How does a small protein grip a surface where greasy and charged groups lie side by side? On the bacterial endoribonuclease YbeY, the site in question mixes aliphatic and aromatic side chains with acids and bases, spread over strands, helices and loops. Covering nonpolar surface is generally favorable, but every polar group that loses its water needs a new partner.

The target sequence is: MIITRKIRMVMIQGALRQMLCNKIMSITFINQVSGTARIPKAVLLDLFKRTEKLYKKKIREKSISVIFVSENESKKLNSKYRNKAYATNVLSFESFSNDELGDIIICPAVARKQAKDMDVGFVWWLSFLFTHGLLHLIGFDHKTKKQEIKMDDLTKKIICE

The starting design, a 63-residue minibinder with two helices and a C-terminal tail, is: SDDLSEEQLEALEEILLRMIAIIEEEVANGNVENIEAIARLYRYLRAQLRIVRIHRGRAVMKQ

Computed backbone of the complex, before any changes:
């Protein structure tokens, strides 16, 4: 009786861990921007799946969140972490848990302004920011100009696939 | 507004930690009728906890 209950509990705990690791999409979208901004989550999910296929060992069984924030909120975070008094397009945050990659924080308002200024589509630019942030979280470095160019080229390749 | 005070963020972190602990206890006790829904909620709450910690200045930014 006591042994049977313990075995049942161990099996249920194992099932939860397996579900958290394998069965549920490992990307979570959190929209903290009220109003009419439309976020193409399906596009970002597809880019996540493409990147996961290319870097399975780095992403497998790990979760990530993507948070959309206001300009005011982006400015506050950029001030707190980078000592910059302006809103930025994307910030990435590490996790030290074995089952979490980390978090990507995107300001869609800044991204829209940048896309307009560069004469590119908003969805394309958002895709670039997300994919670049994801590659950064899985360990791609861009400390040098050469590394930055390589990372940008890889980002564009994943988007265009 | 969408700005939370430090006191509000601290309280929210405490609530999130308690909710996560409840889910872990319920799973440990075998009280799970829909494991897929519980796993989804668990992941969401953990993401929310990280976000609160980010806003509190308690996270590590990836350079």
């Amino acid at each position: 009786m006591i042994i049977t209950r313990k075995i049942r509990m161990v099996m249920i705990q194992g099932a939860l861990r397996q579900m958290l690791c394998n069965k549920i999409m490992s990307i979570t979208f959190i929209n903290q921007v009220s109003g009419t901004a439309r976020i193409p989550k399906a596009v970002l999910l597809d880019l996540f799946k493409r990147t996961e296929k290319l870097y399975k060992k780095k992403i497998r069984e790990k979760s990530i969140s993507v948070i959309f924030v206001s300009e005011n909120e982006s400015k506050k975070l950029n001030s707190k972490y980078r000592n910059k008094a302006y809103a930025t397009n994307v910030l990435s945050f590490e996790s030290f848990s074995n089952d979490e990659l980390g978090d990507i924080i995107i300001c869609p308002a800044v991204a829209r302004k940048q896309a307009k200024d560069m004469d590119v589509g908003f969805v394309w630019w958002l895709s670039f920011l997300f994919t670049h942030g994801l590659l950064h979280l899985i360990g791609f470095d861009h400390k040098t100009k050469k590394q930055e160019i390589k990372m940008d080229d890889l980002t564009k390749k994943i988007i265009c696939e | 507004s969408d700005d939370l005070s430090e006191e509000q963020l601290e309280a929210l972190e405490e609530i999130l930690l308690r909710m996560i602990a409840i889910i872990e206890e319920e799973v440990a006790n075998g009280n799970v009728e829909n494991i897929e829904a519980i796993a989804r909620l668990y992941r969401y709450l953990r993401a929310q906890l990280r976000i609160v910690r980010i806003h509190r200045g308690r996270a590590v930014m990836k350079q």

All structures and effects on binding here are computed, so treat them as plausible estimates that no experiment has checked. Each step mutates the running best, initially the starting design, and mutations always refer to the binder.

Step 1 combines E36Q, R40A and K62R, and the predicted effect is neutral. In the tail, R62 keeps the lysine's backbone hydrogen bond with target S92, adding a salt bridge to target E94 and a hydrogen bond to the backbone of target H136. In helix 2, positions 36 and 40 let go of target I24. Gains and losses may cancel, or all may be small. The starting design stays.

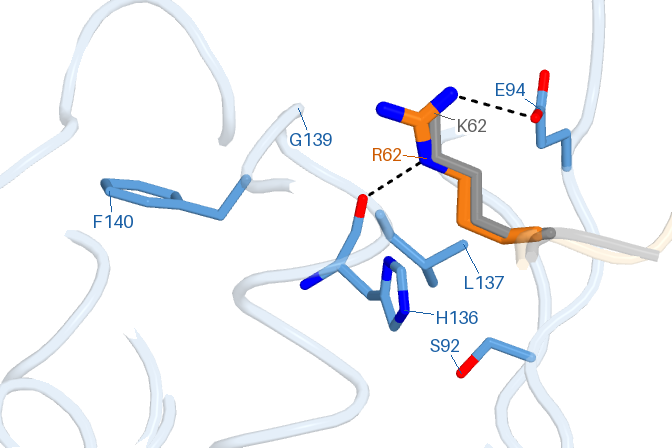
K62R is shown near target S92, E94 and H136, with the old side chain gray, the new one orange and target residues blue. Dashes in these pictures mark polar contacts in a single prediction; a bond that most other predictions lack is treated as absent in the text.

Step 2, D2E, leaves the score essentially level. Near the N-terminus, D2 hydrogen-bonds to target S70 but sits close to the like charge of target E73. The longer glutamate has no lasting contact, perhaps shedding an attraction and a repulsion together. It is not kept.

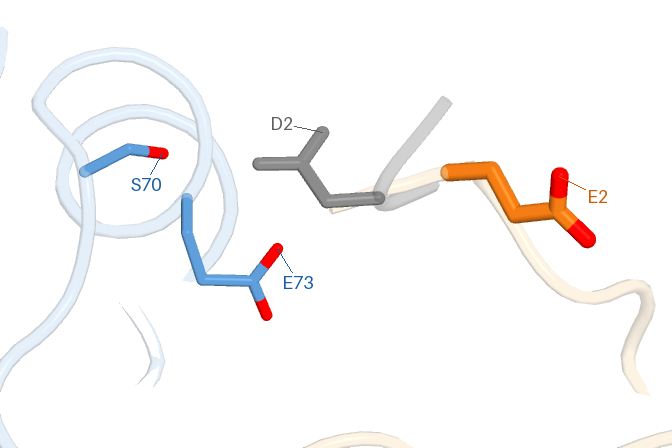
D2E is shown beside target S70 and E73.

Step 3 makes D2A, D3T, R50L and I54Y, giving a far poorer predicted binder. The variant cannot be placed reliably, so only the old contacts guide us. D2 bonds to target S70, D3 pairs with target K76, R50 forms salt bridges with target E100 and D103, and I54 fits against target L77 and F93. Lost charge pairing or crowding by tyrosine could each be responsible.

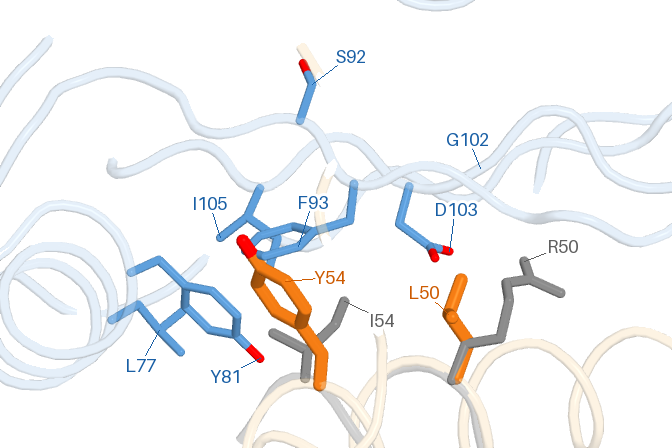
I54Y and R50L are overlaid on the earlier pose, near target L77, F93 and D103.

Step 4, with E36A, Y42T and G57S, is predicted to be very harmful. No dependable binding arrangement emerges. Threonine probably cannot replace the ring of Y42 against target L20. G57, just past helix 2, only grazes target K80 and Y81, but glycine may allow a turn that serine resists.

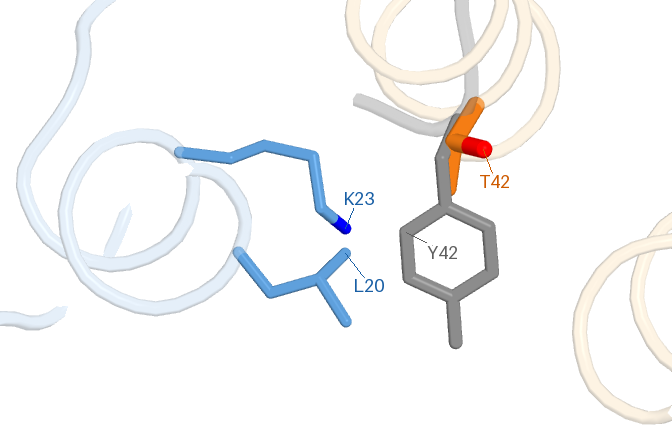
Y42T is shown with target L20 and K23.

Step 5 tries I51V, which is predicted to be harmless but no improvement. In helix 2, I51 rests on the target's strand residues I30 and I67. Valine, one carbon smaller, retains only the latter, suggesting that this reach to target I30 contributes little. Isoleucine stays.

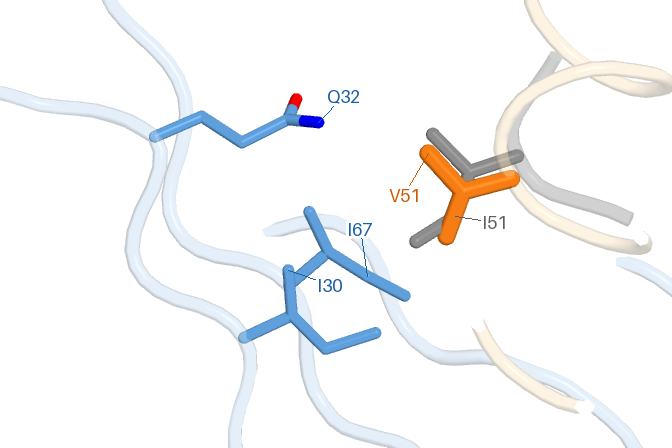
I51V is shown against target I30, Q32 and I67.

Step 6 introduces R40N, Q48L and M61I, and predicted stability hardly moves. L48 lies on target I30 as glutamine does, and I61 takes over methionine's contacts with target Y81, R82 and F93. N40 merely brushes target I24, where arginine rests against it. Much the same surface remains covered, and the running best is unchanged.

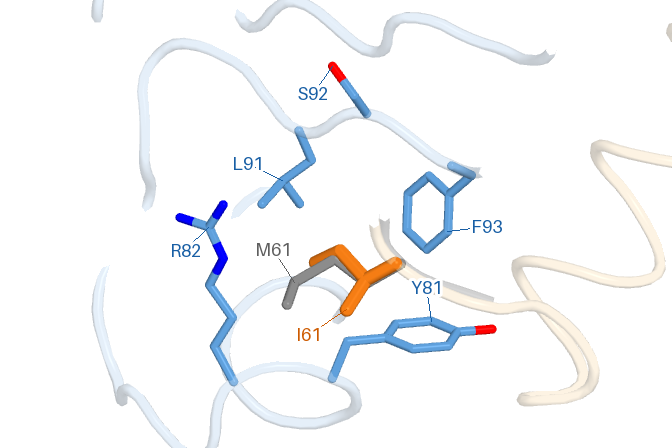
M61I is shown among target Y81, R82 and F93.

Step 7 brings I35Q, I51Y and H55Y, which together are predicted to stabilize the complex. Y51 spreads across target Q32, I67, V69 and I105, a mostly nonpolar patch suited to a broad ring. Meanwhile Q35 gives up packing with target M19, and Y55 lacks histidine's hydrogen bond to target E73. The contacts point to Y51 as the source of the gain, although it is not tested alone. All three mutations enter the running best.

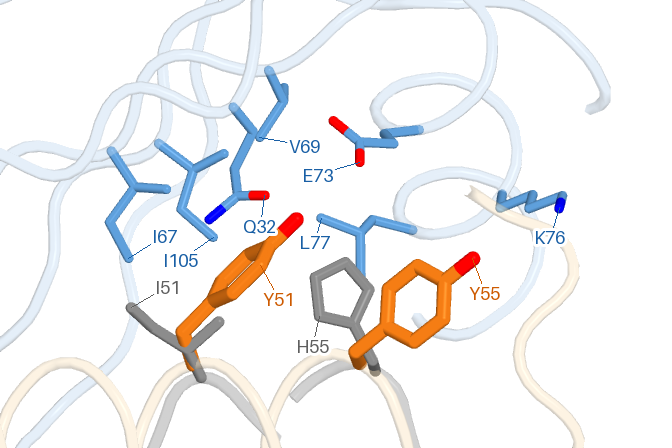
I51Y and H55Y are shown with target Q32, I67, V69, E73 and I105.

Step 8, comprising R43Q, Q48I, R56W and A59F, is far inferior by the score. In the running best, R43 hydrogen-bonds to target S26, Q48 touches target I30, R56 skims target K80, and A59 tucks against target F93. A shorter reach at 43 or excess bulk at 59 might disrupt the fit, but without a trustworthy structure the cause remains open.

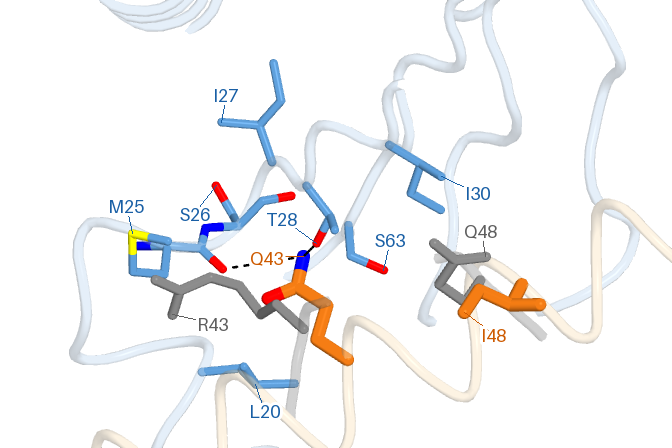
R43Q and Q48I are shown near target S26, T28 and I30.

Step 9 applies D3A, E24R, R50Y and K62R, and the predicted effect is strongly negative. The binder sits differently on the target. Y50 lies on target I67 and I105, without arginine's salt bridges to target E100 and D103. Position 24 in helix 1 leaves target Q13 and L16 to pair with target D99. Since K62R is tolerated in step 1, the relocation of positive charge from 50 to 24 is a likelier cause.

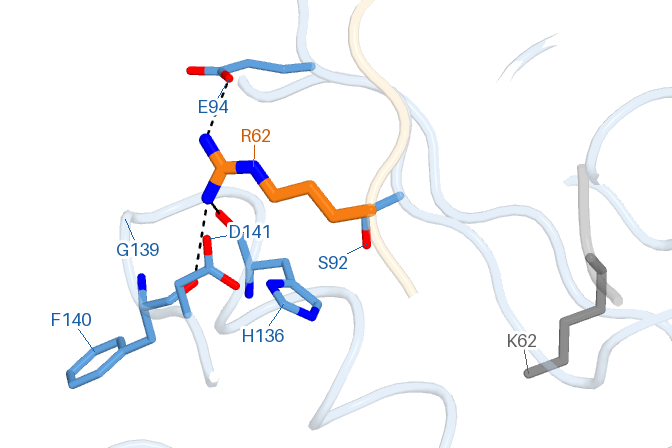
K62R is shown near target S92, E94 and H136, with the old binder overlaid on the new pose.

Step 10 makes E36P, Q48Y, R58K and A59G, and the result is a better predicted binder. Y48 still covers target I30, while K58 and G59 preserve backbone hydrogen bonds to target Y81. P36 has no stable contact, and G59 loses alanine's contact with target F93. Elsewhere, Y55 settles onto target L77. These modest changes do not clearly explain the gain, though proline and glycine might favor the bound backbone shape. All four are carried forward.

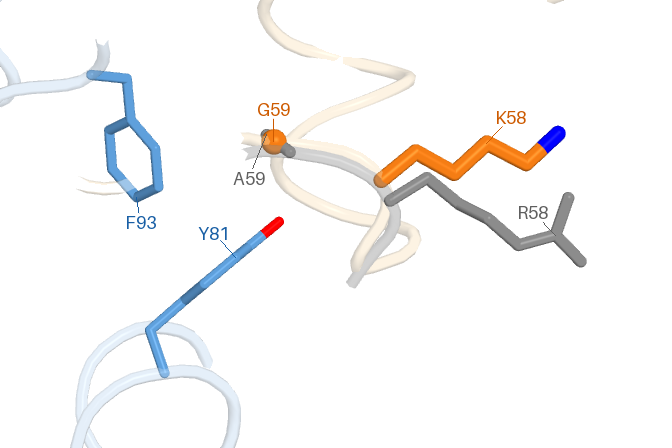
A59G and R58K are shown beside target Y81 and F93.

Step 11 combines D2N, I54V, R56Y and K62R, and is predicted to destabilize the complex. I54 in the running best touches target Y81, F93, D103 and I105, whereas valine reaches only the aromatic pair. N2 loses the hydrogen bond to target S70, Y51 loses one to target E73, and Y56 remains peripheral. R62 again pairs with target E94, apparently too little compensation. Looser packing at 54 is one plausible cause.

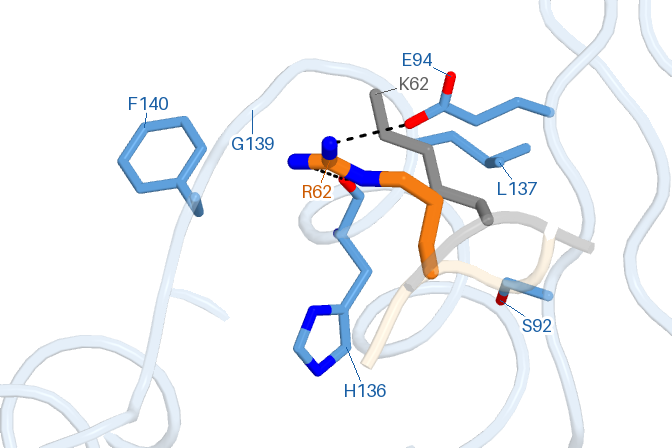
K62R is shown with target S92, E94 and H136.

Step 12, V60S, makes no appreciable difference to the score. Serine keeps both the main-chain hydrogen bond with target E94 and the contact with target F96. This tail position seems to work chiefly through its backbone, which either residue can supply. The running best retains valine.

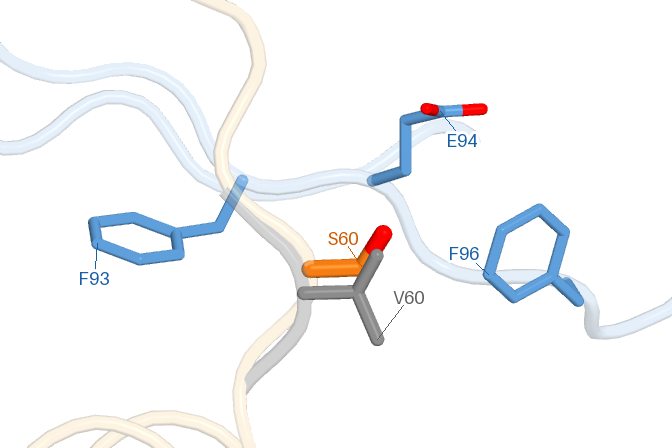
V60S is shown alongside target F93, E94 and F96.

Step 13 introduces A28L, I54H, V60N and M61W, a set predicted to be harmful. H54 gains a hydrogen bond to target D103 but stops packing against target Y81 and I105, possibly a poor trade in a largely nonpolar pocket. W61 adds target L91 to its neighbors, N60 keeps the backbone pairing, and L28 has less contact with target L16 than alanine does. None is adopted.

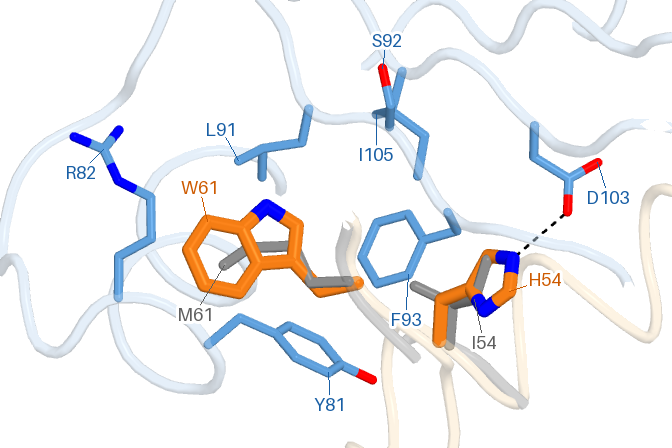
I54H and M61W are shown among target Y81, L91, F93 and D103.

Step 14 tries Y55R, which is superior by the score. Near the end of helix 2, tyrosine lies against target E73, K76 and L77. Arginine concentrates on target E73 and forms a salt bridge with it, while Y51 loses its hydrogen bond to that acid. Here a single mutation earns the credit, and charge pairing is the likely reason. R55 joins the running best.

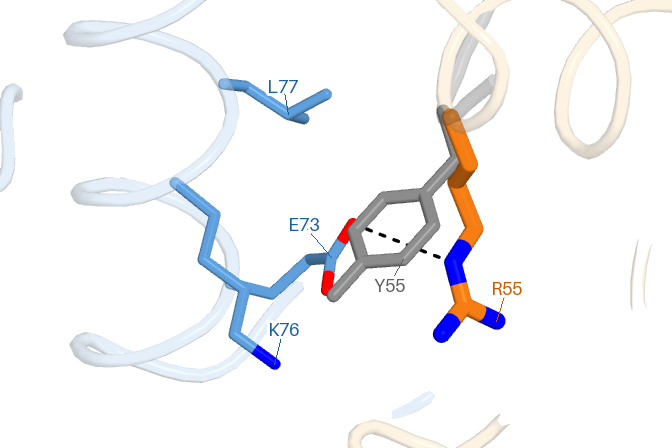
Y55R is shown with target E73, K76 and L77.

Step 15 repeats D2E in this background, with a neutral predicted effect. Aspartate's hydrogen bonds to target S70 and, through its backbone, target K76 give way to glancing contacts. As in step 2, these exposed interactions appear to be worth little overall. D2 remains.

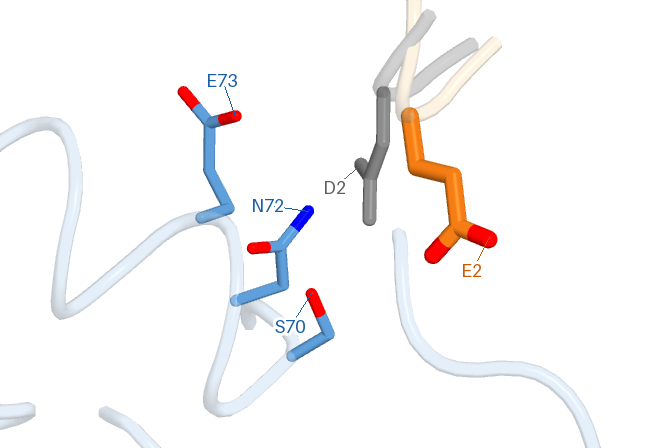
D2E is shown near target S70, N72 and E73.

Step 16, with Y42A, Y48L, R50F and R53W, is predicted to destabilize the complex severely. A42 abandons the tyrosine's patch on target R17, L20 and C21, and F50 cannot form salt bridges with target E100 and D103. The binder shifts, with F50 and W53 meeting target F96 and L48 still on target I30. New aromatic packing apparently cannot replace what is removed.

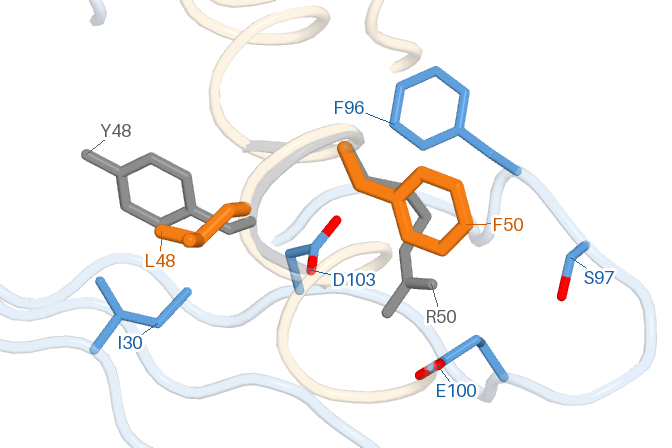
R50F and Y48L are shown near target I30, F96, E100 and D103, with the old binder overlaid on the new pose.

Step 17 applies A47F, R55H, G59I and V60L, yielding a much poorer predicted binder. Its position on the target is too uncertain to interpret. In the running best, A47 sits against target T28, where a phenyl ring may not fit. Mostly neutral histidine would also forfeit the salt bridge to target E73, and isoleucine could distort the loop where G59 bonds to target Y81.

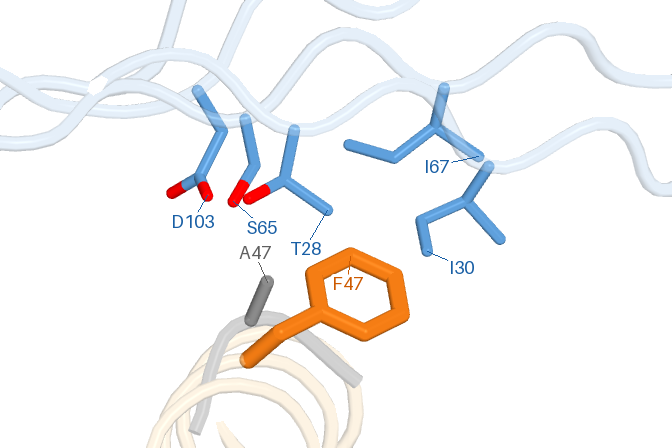
A47F is shown facing target T28, I30 and I67.

Step 18 makes E24W, Y48F, G59F and Q63T, and the predicted effect is large and negative. W24 extends from target L16 to target Q13 and R17, F48 stays on target I30, and F59 adds packing with target Y81, F93 and E94. However, K58 loses its backbone bond to target Y81, and T63 drops a faint contact. Strain in the loop is possible, but the contacts do not account for so large a decline.

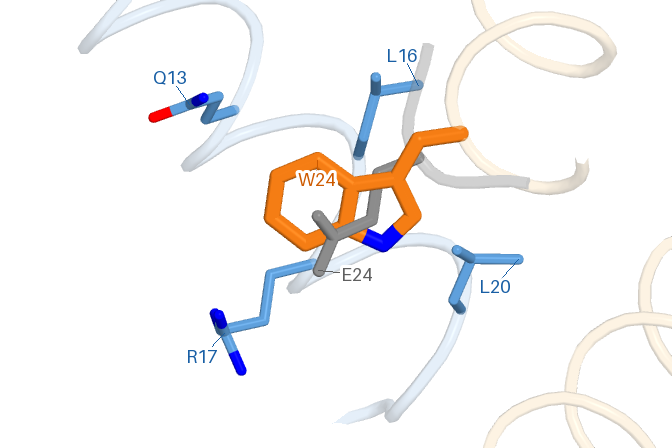
E24W is shown beside target Q13, L16 and R17.

Step 19, combining A28F, R46F, R50N and K58L, is inferior by the score. F46 still touches target R17, now without charge repulsion, but loses the salt bridges to target D99 and E100. N50 offers target E100 a hydrogen bond in place of ionic pairing with target E100 and D103. F28 finds target I12, and L58 keeps its backbone bond. Taking positive charge away from the acidic patch is the likeliest cost.

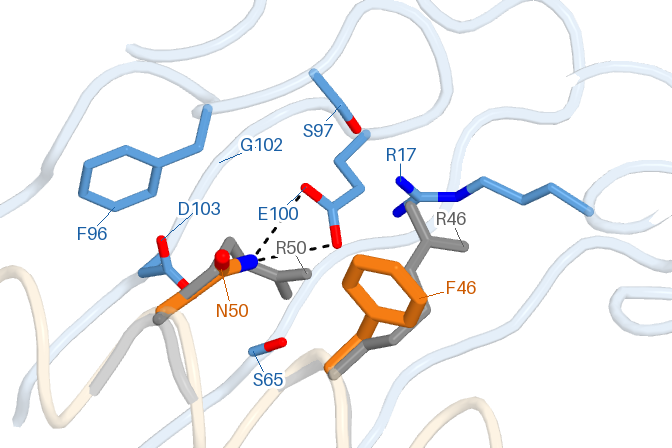
R50N and R46F are shown with target R17, F96, E100 and D103.

The overall best is the design from step 14, a far better predicted binder than the start. It carries I35Q, E36P, Q48Y, I51Y, H55R, R58K and A59G.

Its sequence is: SDDLSEEQLEALEEILLRMIAIIEEEVANGNVENQPAIARLYRYLRAYLRYVRIRRGKGVMKQ

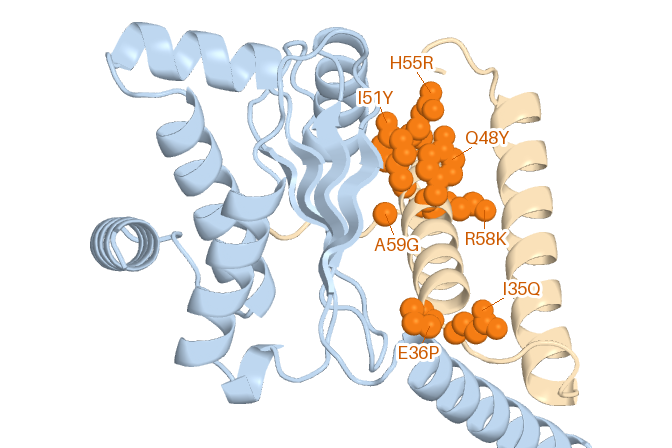
The final complex shows the target in pale blue and the binder in pale orange, with side chains that differ from the start as orange spheres.

The predictions favor a helix 2 that meets the target's acids with positive charge: R46 at target D99 and E100, R50 at target E100 and D103, and R55 at target E73. Only R55 is supported by an isolated mutation, but every variant replacing R50 fares worse. Around these charges, they favor fitted nonpolar packing, with tyrosine at 42 against target L20, tyrosine at 51 over target I67, V69 and I105, and isoleucine at 54 beside target Y81 and F93.

In the tail, the modelled grip relies largely on backbone hydrogen bonds, from 58 and 59 to target Y81, from 60 to target E94 and from 62 to target S92, with a hydrophobic side chain at 61. Binder positions 2, 40, 60 and 62 appear to allow some side-chain variation.

The changes to avoid, as inferred from combined mutations, are removing the arginines at 46 and 50, shrinking Y42, replacing I54, and putting bulky side chains at 47 or 59, where the predictions favor small residues.